# Nanobody design against ribosomal protein bL21

The target was large ribosomal subunit protein bL21 from Verrucomicrobiae, or possibly one domain of it.

Target sequence: MYAVVKTGGRQYKVTEGATIEVNRVRGDEGSSLTLDSVLMVNHDGSVKIGAPTLDGATVEAEVIRHTRGPKLVVWKMKRRKGYRNKNGHRQDLSVLKINKINV

Starting nanobody, numbered sequentially: QVQLQESGGGLVQAGGSLRLSCAASGNIFRIIYEGWYRQAPGKERELVAGILDGGEINYADSVKGRFTISRDNAKNTVYLQMNSLKPEDTAVYYCAVFAYESEYTNEVKTYWGQGTQVTVSS

Co-folded model of the target and the binder:
């Protein structure tokens, strides 16, 4: 069984017990949150799709930690002679443990 | 950027047939689910038919036995053959795709077409 959830303006495929990295969510490490924007659920081939979300469907998760993604290096910038500008952009992320998918 | 374009909609009498096409303008990375949805005026959008990444097909109960979904990988196109059409099938039909954003994340990208009108007269 899996679901597709929307959080932080992005969508993620999740399963119970999985750990995922998402855009930073609110809440302290160790806290719980409920993701209530569930776009689809696949329960062993039985698919439900929301319009755009499934009413009553939720995903319960735990914030494991907040972190930042790796620095991004744009390959085109390495072609310029005399210029090296590492993209200092790093995404603020949260690691979530998916505890339960409620349908 | 990948765009989905529906075609094949129109006006048809009850009992008639239409074939909808959904063409993608480019490659979509690792599809999770793709299919057809419809929305009648004043109603919520509903699933009509879809194909899972393993090839399993789902139909809404209201269209089972009348509609057939298929995919032509060479043309990067999903079809919906609609037979024995009823006035209740009147709606805007949308194609949609759920796919992975990249190999290294669970992030999903959703693609929606602009919709094509299907009108079934009595």
């Amino acid at each position: 069984m899996y679901a597709v959830v929307k959080t932080g303006g992005r969508q993620y495929k999740v399963t119970e017990g999985a750990t995922i990295e998402v855009n930073r969510v609110r809440g302290d490490e160790g806290s719980s949150l409920t993701l209530d924007s569930v776009l689809m659920v696949n329960h062993d081939g039985s698919v439900k799709i929301g319009a755009p979300t499934l009413d009553g469907a939720t995903v319960e998760a735990e914030v494991i930690r907040h972190t930042r993604g790796p620095k991004l290096v744009v390959w085109k910038m390495k072609r310029r002679k005399g210029y090296r500008n590492k993209n200092g952009h790093r995404q603020d992320l949260s690691v979530l443990k998916i505890n339960k998918i409620n349908v | 950027q990948v765009q989905l374009q529906e075609s094949g909609g129109g006006l048809v009498q009850a009992g008639g047939s239409l074939r909808l096409s959904c063409a993608a303008s480019g490659n979509i990375f690792r599809i999770i689910y793709e299919g057809w949805y419809r929305q009648a005026p004043g109603k919520e959008r509903e699933l009509v038919a879809g194909i899972l990444d393993g090839g399993e097909i789902n139909y809404a109960d209201s269209v089972k036995g009348r509609f057939t979904i298929s995919r032509d990988n060479a043309k990067n196109t999903v079809y919906l053959q609609m037979n024995s059409l009823k006035p209740e099938d009147t709606a805007v039909y949308y194609c949609a795709v759920f796919a992975y954003e990249s190999e290294y994340t669970n992030e999903v990208k959703t693609y929606w077409g602009q919709g094509t009108q299907v009108t079934v007269s009595s």

All structures and outcomes described here came from computational prediction, and none was measured.

## 1. V108Q

V108Q in CDR3 was predicted to be very harmful. The binder's Val108 had rested against the target's Val4, Gln11, Tyr12 and Lys13, with a backbone hydrogen bond to Gln11. The variant had no reliable pose, possibly because glutamine was too long and polar for this spot.

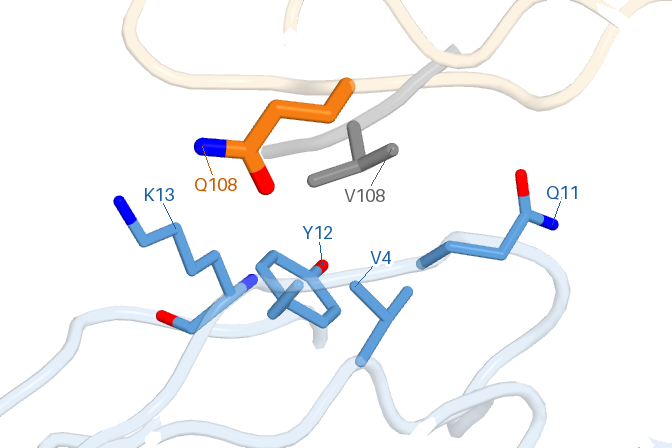
V108Q laid onto the earlier design's pose, with the old side chain gray, the new one orange, and target Val4, Gln11, Tyr12 and Lys13 blue. In every panel, a dashed line is a polar contact in that particular model; the text counts only contacts that most of the models share.

## 2. N58D and E107G

Together, N58D and E107G were predicted to be harmful. The binder's Glu107 had lain against target Arg10 and Tyr12 and formed a salt bridge with Arg10, whereas glycine only grazed Gln11 and Tyr12. Binder position 58 made little contact either way. The lost salt bridge and packing were the likelier cause, though neither mutation was tested alone.

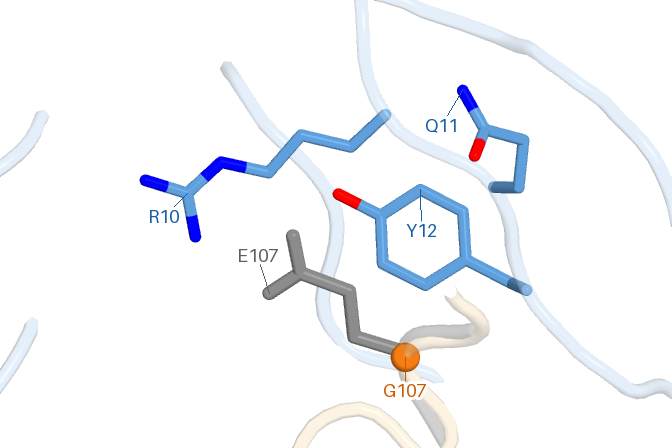
E107G with target Arg10, Gln11 and Tyr12.

## 3. V108F

The prediction for V108F was strongly harmful. No dependable pose remained to replace valine's contacts with target Val4, Gln11, Tyr12 and Lys13. Since both a polar and an aromatic replacement had fared badly, the site probably needed valine's compact, strand-favoring shape.

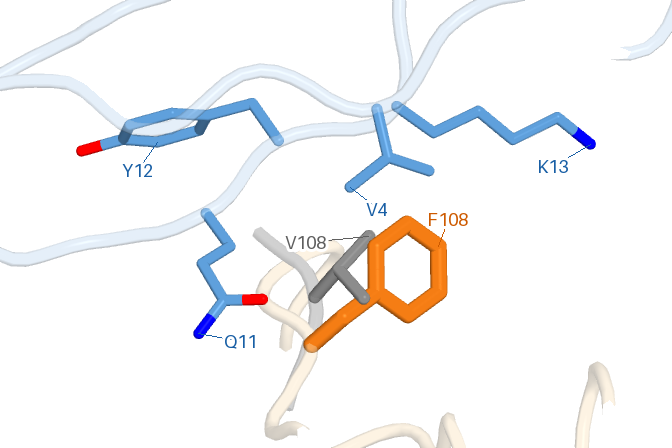
V108F with target Val4, Gln11, Tyr12 and Lys13.

## 4. Y33D and Y100F

Y33D with Y100F was predicted to do great harm. The binder's Tyr33 had covered a hydrophobic patch of target Met40, Val47 and Ile49, while its Tyr100 had packed against and hydrogen-bonded to target Lys13. Aspartate would bring charge to that patch, and phenylalanine lacks tyrosine's hydroxyl. Either could explain why the variant could not be placed reliably.

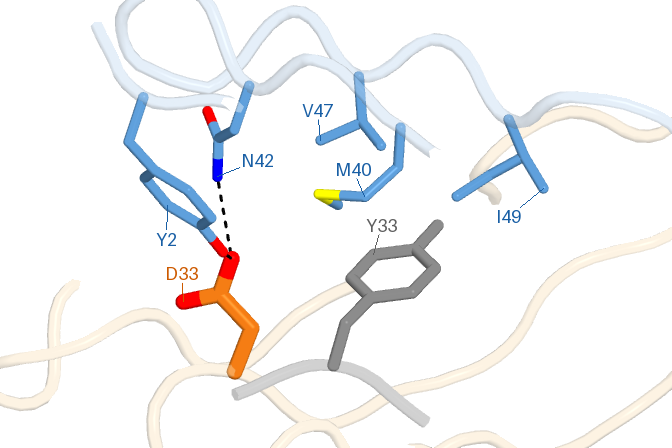
Y33D with target Tyr2, Met40, Asn42, Val47 and Ile49.

## 5. Y33N and N106Y

Combining Y33N and N106Y was also predicted to be very harmful. The binder's Asn106 had touched target Ile20 and hydrogen-bonded to the backbone of Lys13. Tyrosine may have been too bulky there, and asparagine at binder position 33 offered little cover for the hydrophobic patch. The pose became uncertain, and the two effects could not be separated.

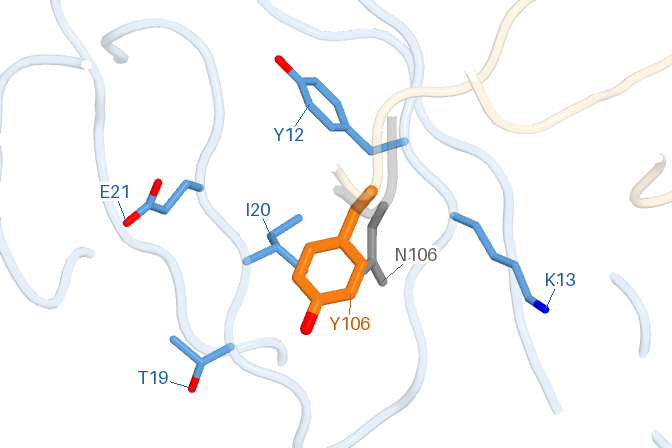
N106Y with target Tyr12, Lys13, Thr19, Ile20 and Glu21.

## 6. E107M and T110Y

A severely harmful effect was predicted for E107M with T110Y. Methionine could not keep the binder's salt bridge to target Arg10, and tyrosine added bulk where the binder's Thr110 had only brushed target Gln11 and Leu39. With no credible pose, either mutation could have been responsible.

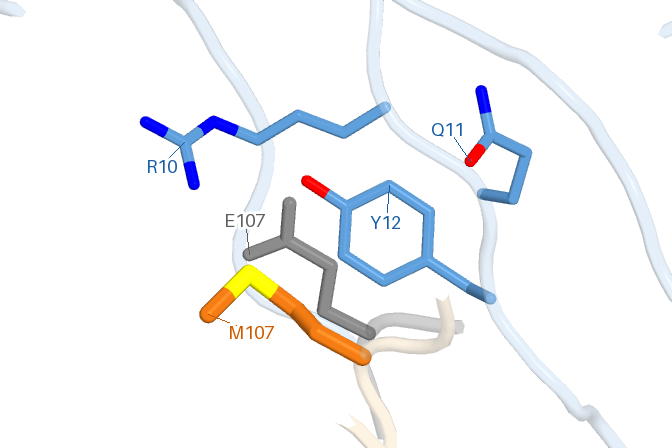
E107M with target Arg10, Gln11 and Tyr12.

## 7. Y100R

On its own, Y100R was predicted to be very harmful. The binder's Tyr100 had given target Lys13 both a ring to lie against and a hydrogen bond. Arginine would put a positive charge beside that lysine, which may explain why no convincing pose emerged.

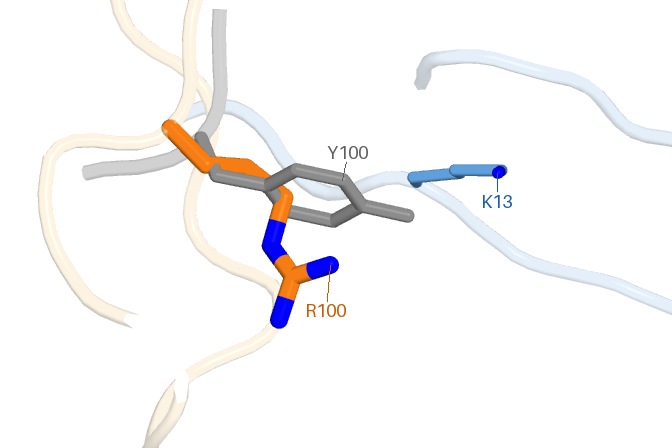
Y100R with target Lys13.

## 8. L52I and Y100R

L52I paired with Y100R was likewise predicted to be highly harmful. The binder's Leu52 in CDR2 had leaned on target Val47, but the variant's pose was unresolved. Y100R alone had already done this, so little could be learned about isoleucine.

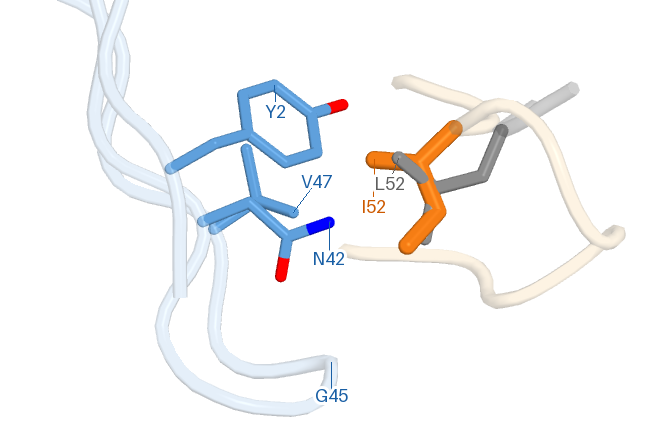
L52I with target Tyr2, Asn42, Gly45 and Val47.

## 9. I32L

I32L in CDR1 was predicted to be helpful. Isoleucine had packed against target Tyr2, and leucine kept that contact while also reaching Lys13. Its different branching probably let it meet both the aromatic ring and the lysine's hydrocarbon stem. Although the binder's Arg45 lost contact with target Ala51, this variant became the running best.

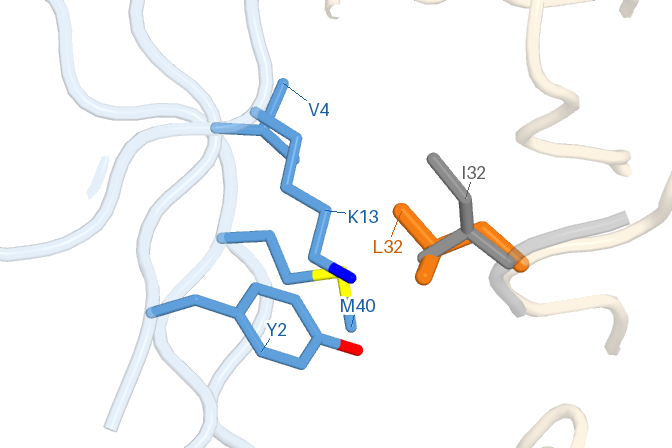
I32L with target Tyr2, Val4, Lys13 and Met40.

## 10. L52A and F98I

Adding L52A and F98I to the running best was predicted to be helpful, and both were carried forward. Alanine only skimmed target Asn42 and Val47, while the binder's Asn58 now settled against Val47. Binder position 98 touched target Met40 lightly before and after, and the binder's Val108 stopped packing against target Lys13. Smaller side chains may have let the loops sit more comfortably, but the contacts did not clearly explain the gain.

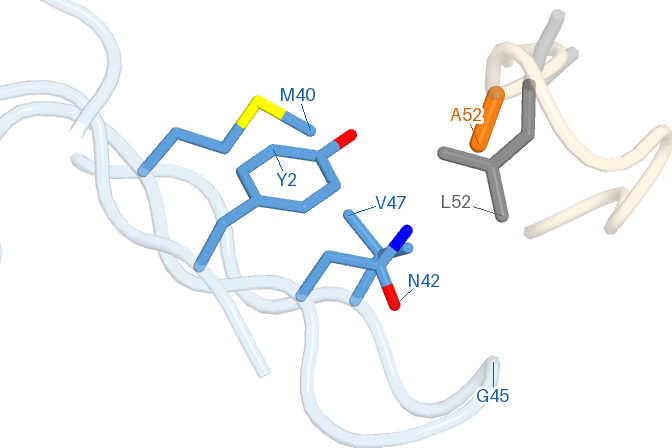
L52A with target Tyr2, Met40, Asn42, Gly45 and Val47.

## 11. F29Y and Y33F

F29Y with Y33F was predicted to be harmless, with no real gain, and the pair was not kept. Binder position 29 had no lasting target contact in either form. The binder's Phe33 covered target Met40, Val47 and Ile49 as tyrosine had, suggesting that the ring mattered more than the hydroxyl. Elsewhere, the binder's Asn106 gained a hydrogen bond to the backbone of target Lys13.

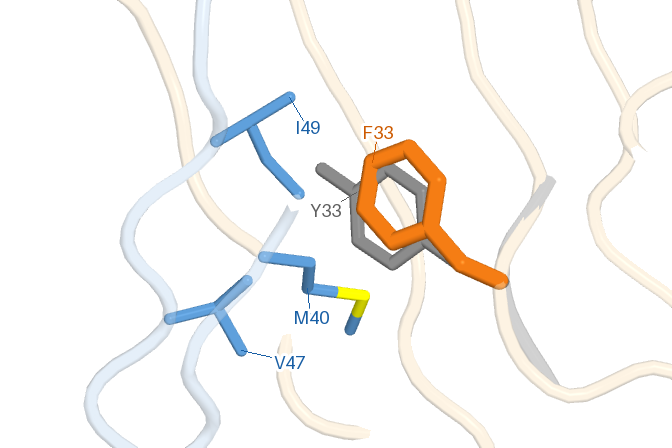
Y33F with target Met40, Val47 and Ile49.

## 12. L32Y and E56Y

The pair L32Y and E56Y was predicted to be very harmful. The binder's Leu32 had fitted against target Tyr2 and Lys13, and its Glu56 against target Gly45. A tyrosine ring may have crowded either site, but without a trustworthy pose the cause stayed open.

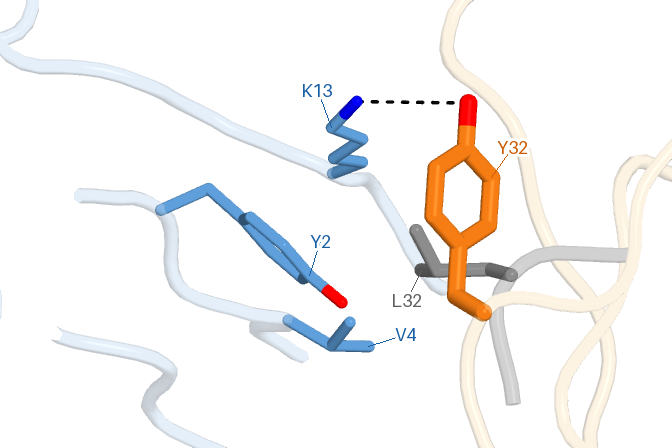
L32Y with target Tyr2, Val4 and Lys13.

## 13. I57T and N58V

I57T and N58V in CDR2 were jointly predicted to be helpful, giving a new running best. Binder position 57 made no consistent target contact. The binder's Val58 met target Val47 as asparagine had, plausibly as a better hydrophobic match, though it was not tested alone. The binder's Glu56 also reached Val47, while its Tyr33 and Tyr37 lost their packing against target Val47 and Ile49, respectively.

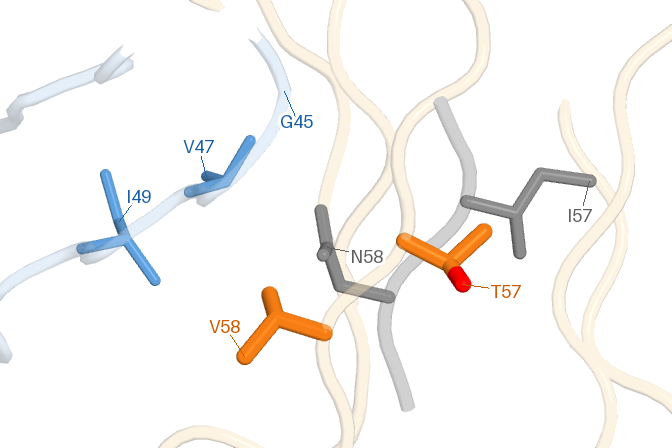
N58V and I57T with target Gly45, Val47 and Ile49.

## 14. E56N

E56N was predicted to be harmless but no better, so the running best kept glutamate. The shorter asparagine stayed against target Gly45 and no longer packed against Val47. Neither that contact nor the negative charge appeared essential.

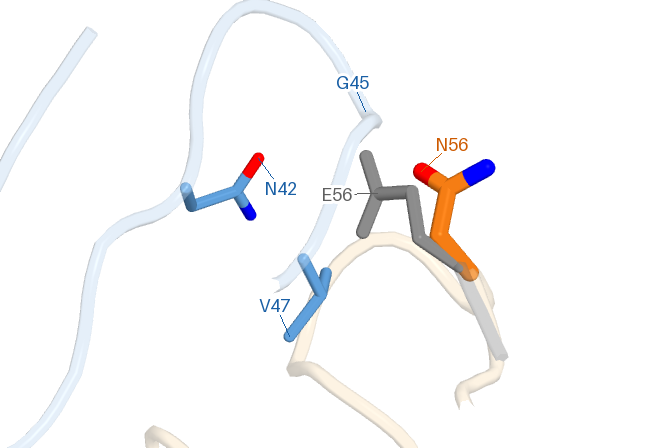
E56N with target Asn42, Gly45 and Val47.

## 15. L32R and Y100I

Great harm was predicted from L32R with Y100I. The binder's Leu32 and Tyr100 had both contacted target Lys13. Arginine would bring a like charge near it, and isoleucine would remove the ring and its hydrogen bond. Either might account for the lack of a well-defined pose.

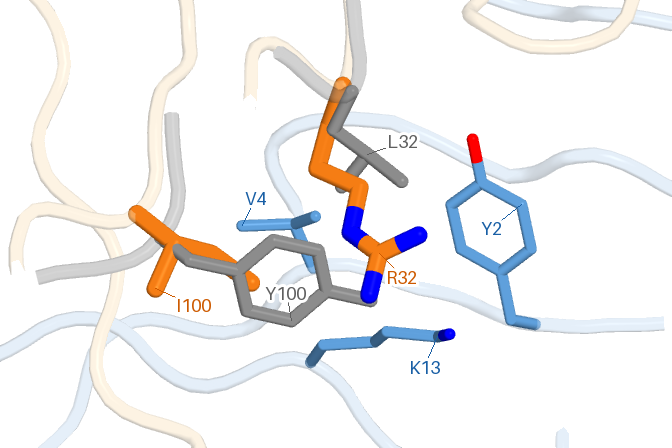
L32R and Y100I with target Tyr2, Val4 and Lys13.

## 16. A52W and I98V

A52W with I98V was predicted to be strongly harmful. Tryptophan pressed against target Tyr2, Met40, Asn42 and Val47, which alanine had only grazed, while the binder's Glu56 lost its packing against Val47. The binder's Val98 still brushed target Met40. More contact did not mean a better design, perhaps because tryptophan crowded the site, although I98V could have contributed.

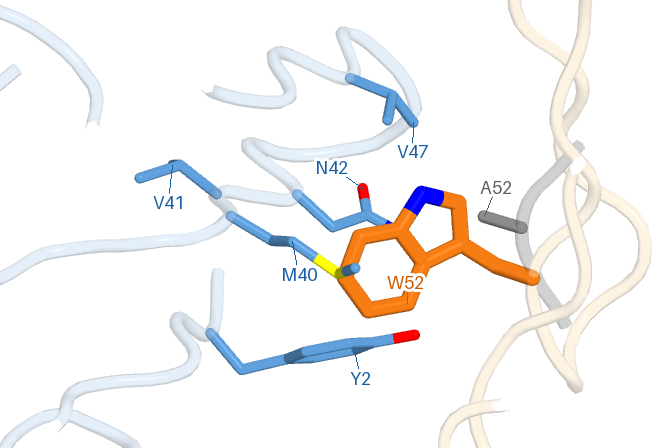
A52W with target Tyr2, Met40, Val41, Asn42 and Val47.

## 17. L32D

L32D was predicted to be very harmful. Aspartate stayed against target Lys13 and formed a salt bridge with it, but lost leucine's packing against Tyr2. The new charge pair apparently could not repay the lost hydrophobic contact and the cost of taking a carboxylate out of water.

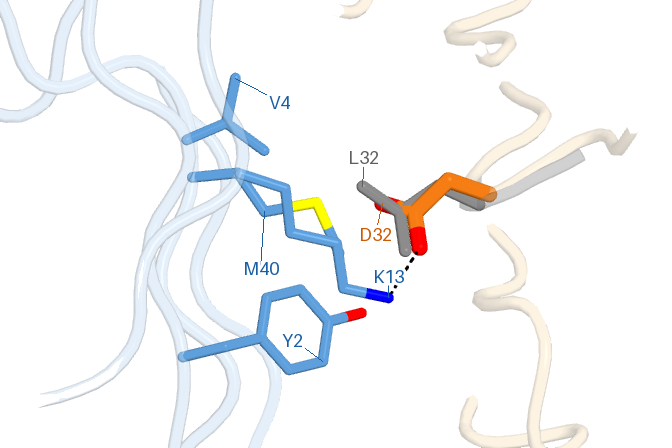
L32D with target Tyr2, Val4, Lys13 and Met40.

## The overall best design

Variant 13 was the overall best, carrying I32L, L52A, I57T, N58V and F98I. It was predicted to be far better than the starting nanobody, with a confidently modelled interface.

Final sequence: QVQLQESGGGLVQAGGSLRLSCAASGNIFRILYEGWYRQAPGKERELVAGIADGGETVYADSVKGRFTISRDNAKNTVYLQMNSLKPEDTAVYYCAVIAYESEYTNEVKTYWGQGTQVTVSS

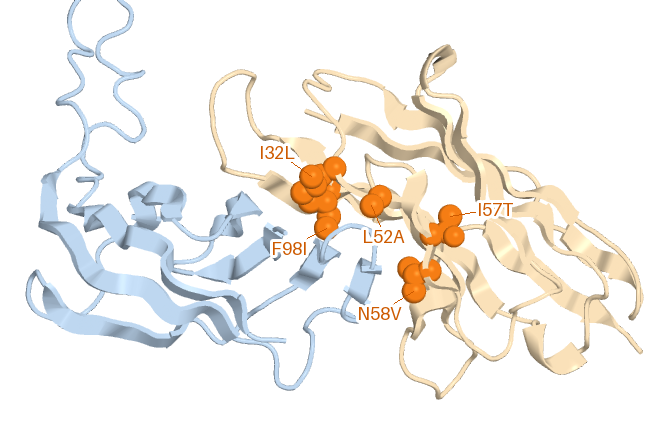
The whole final complex, with the target pale blue, the binder pale orange, and side chains that differ from the start as orange spheres.

## What the target wants from a binder

The predictions favored a CDR3 running along the target strand from Arg10 to Lys13. The binder's Asn106 and Val108 made backbone hydrogen bonds to target Lys13 and Gln11, its Glu107 paired with Arg10, and its Thr110 hydrogen-bonded to Gln11 in the final design. Binder position 108 favored compact valine, and position 100 favored tyrosine against target Lys13.

Nearby, the predictions favored hydrophobic cover: binder Leu32 against target Tyr2 and Lys13, an aromatic ring at position 33 over Met40 and Ile49, and framework Leu47 against Ile49. Binder Val58 against target Val47, Thr57, and the smaller Ala52 and Ile98 were favored only as parts of paired mutations. Binder position 56 accepted glutamate or asparagine.

The clearest things to avoid in the binder were glutamine or phenylalanine at 108, arginine at 100, and aspartate at 32, even with its salt bridge. Paired mutations also argued, less directly, against small polar residues at 33, loss of the acid at 107, and tryptophan at 52.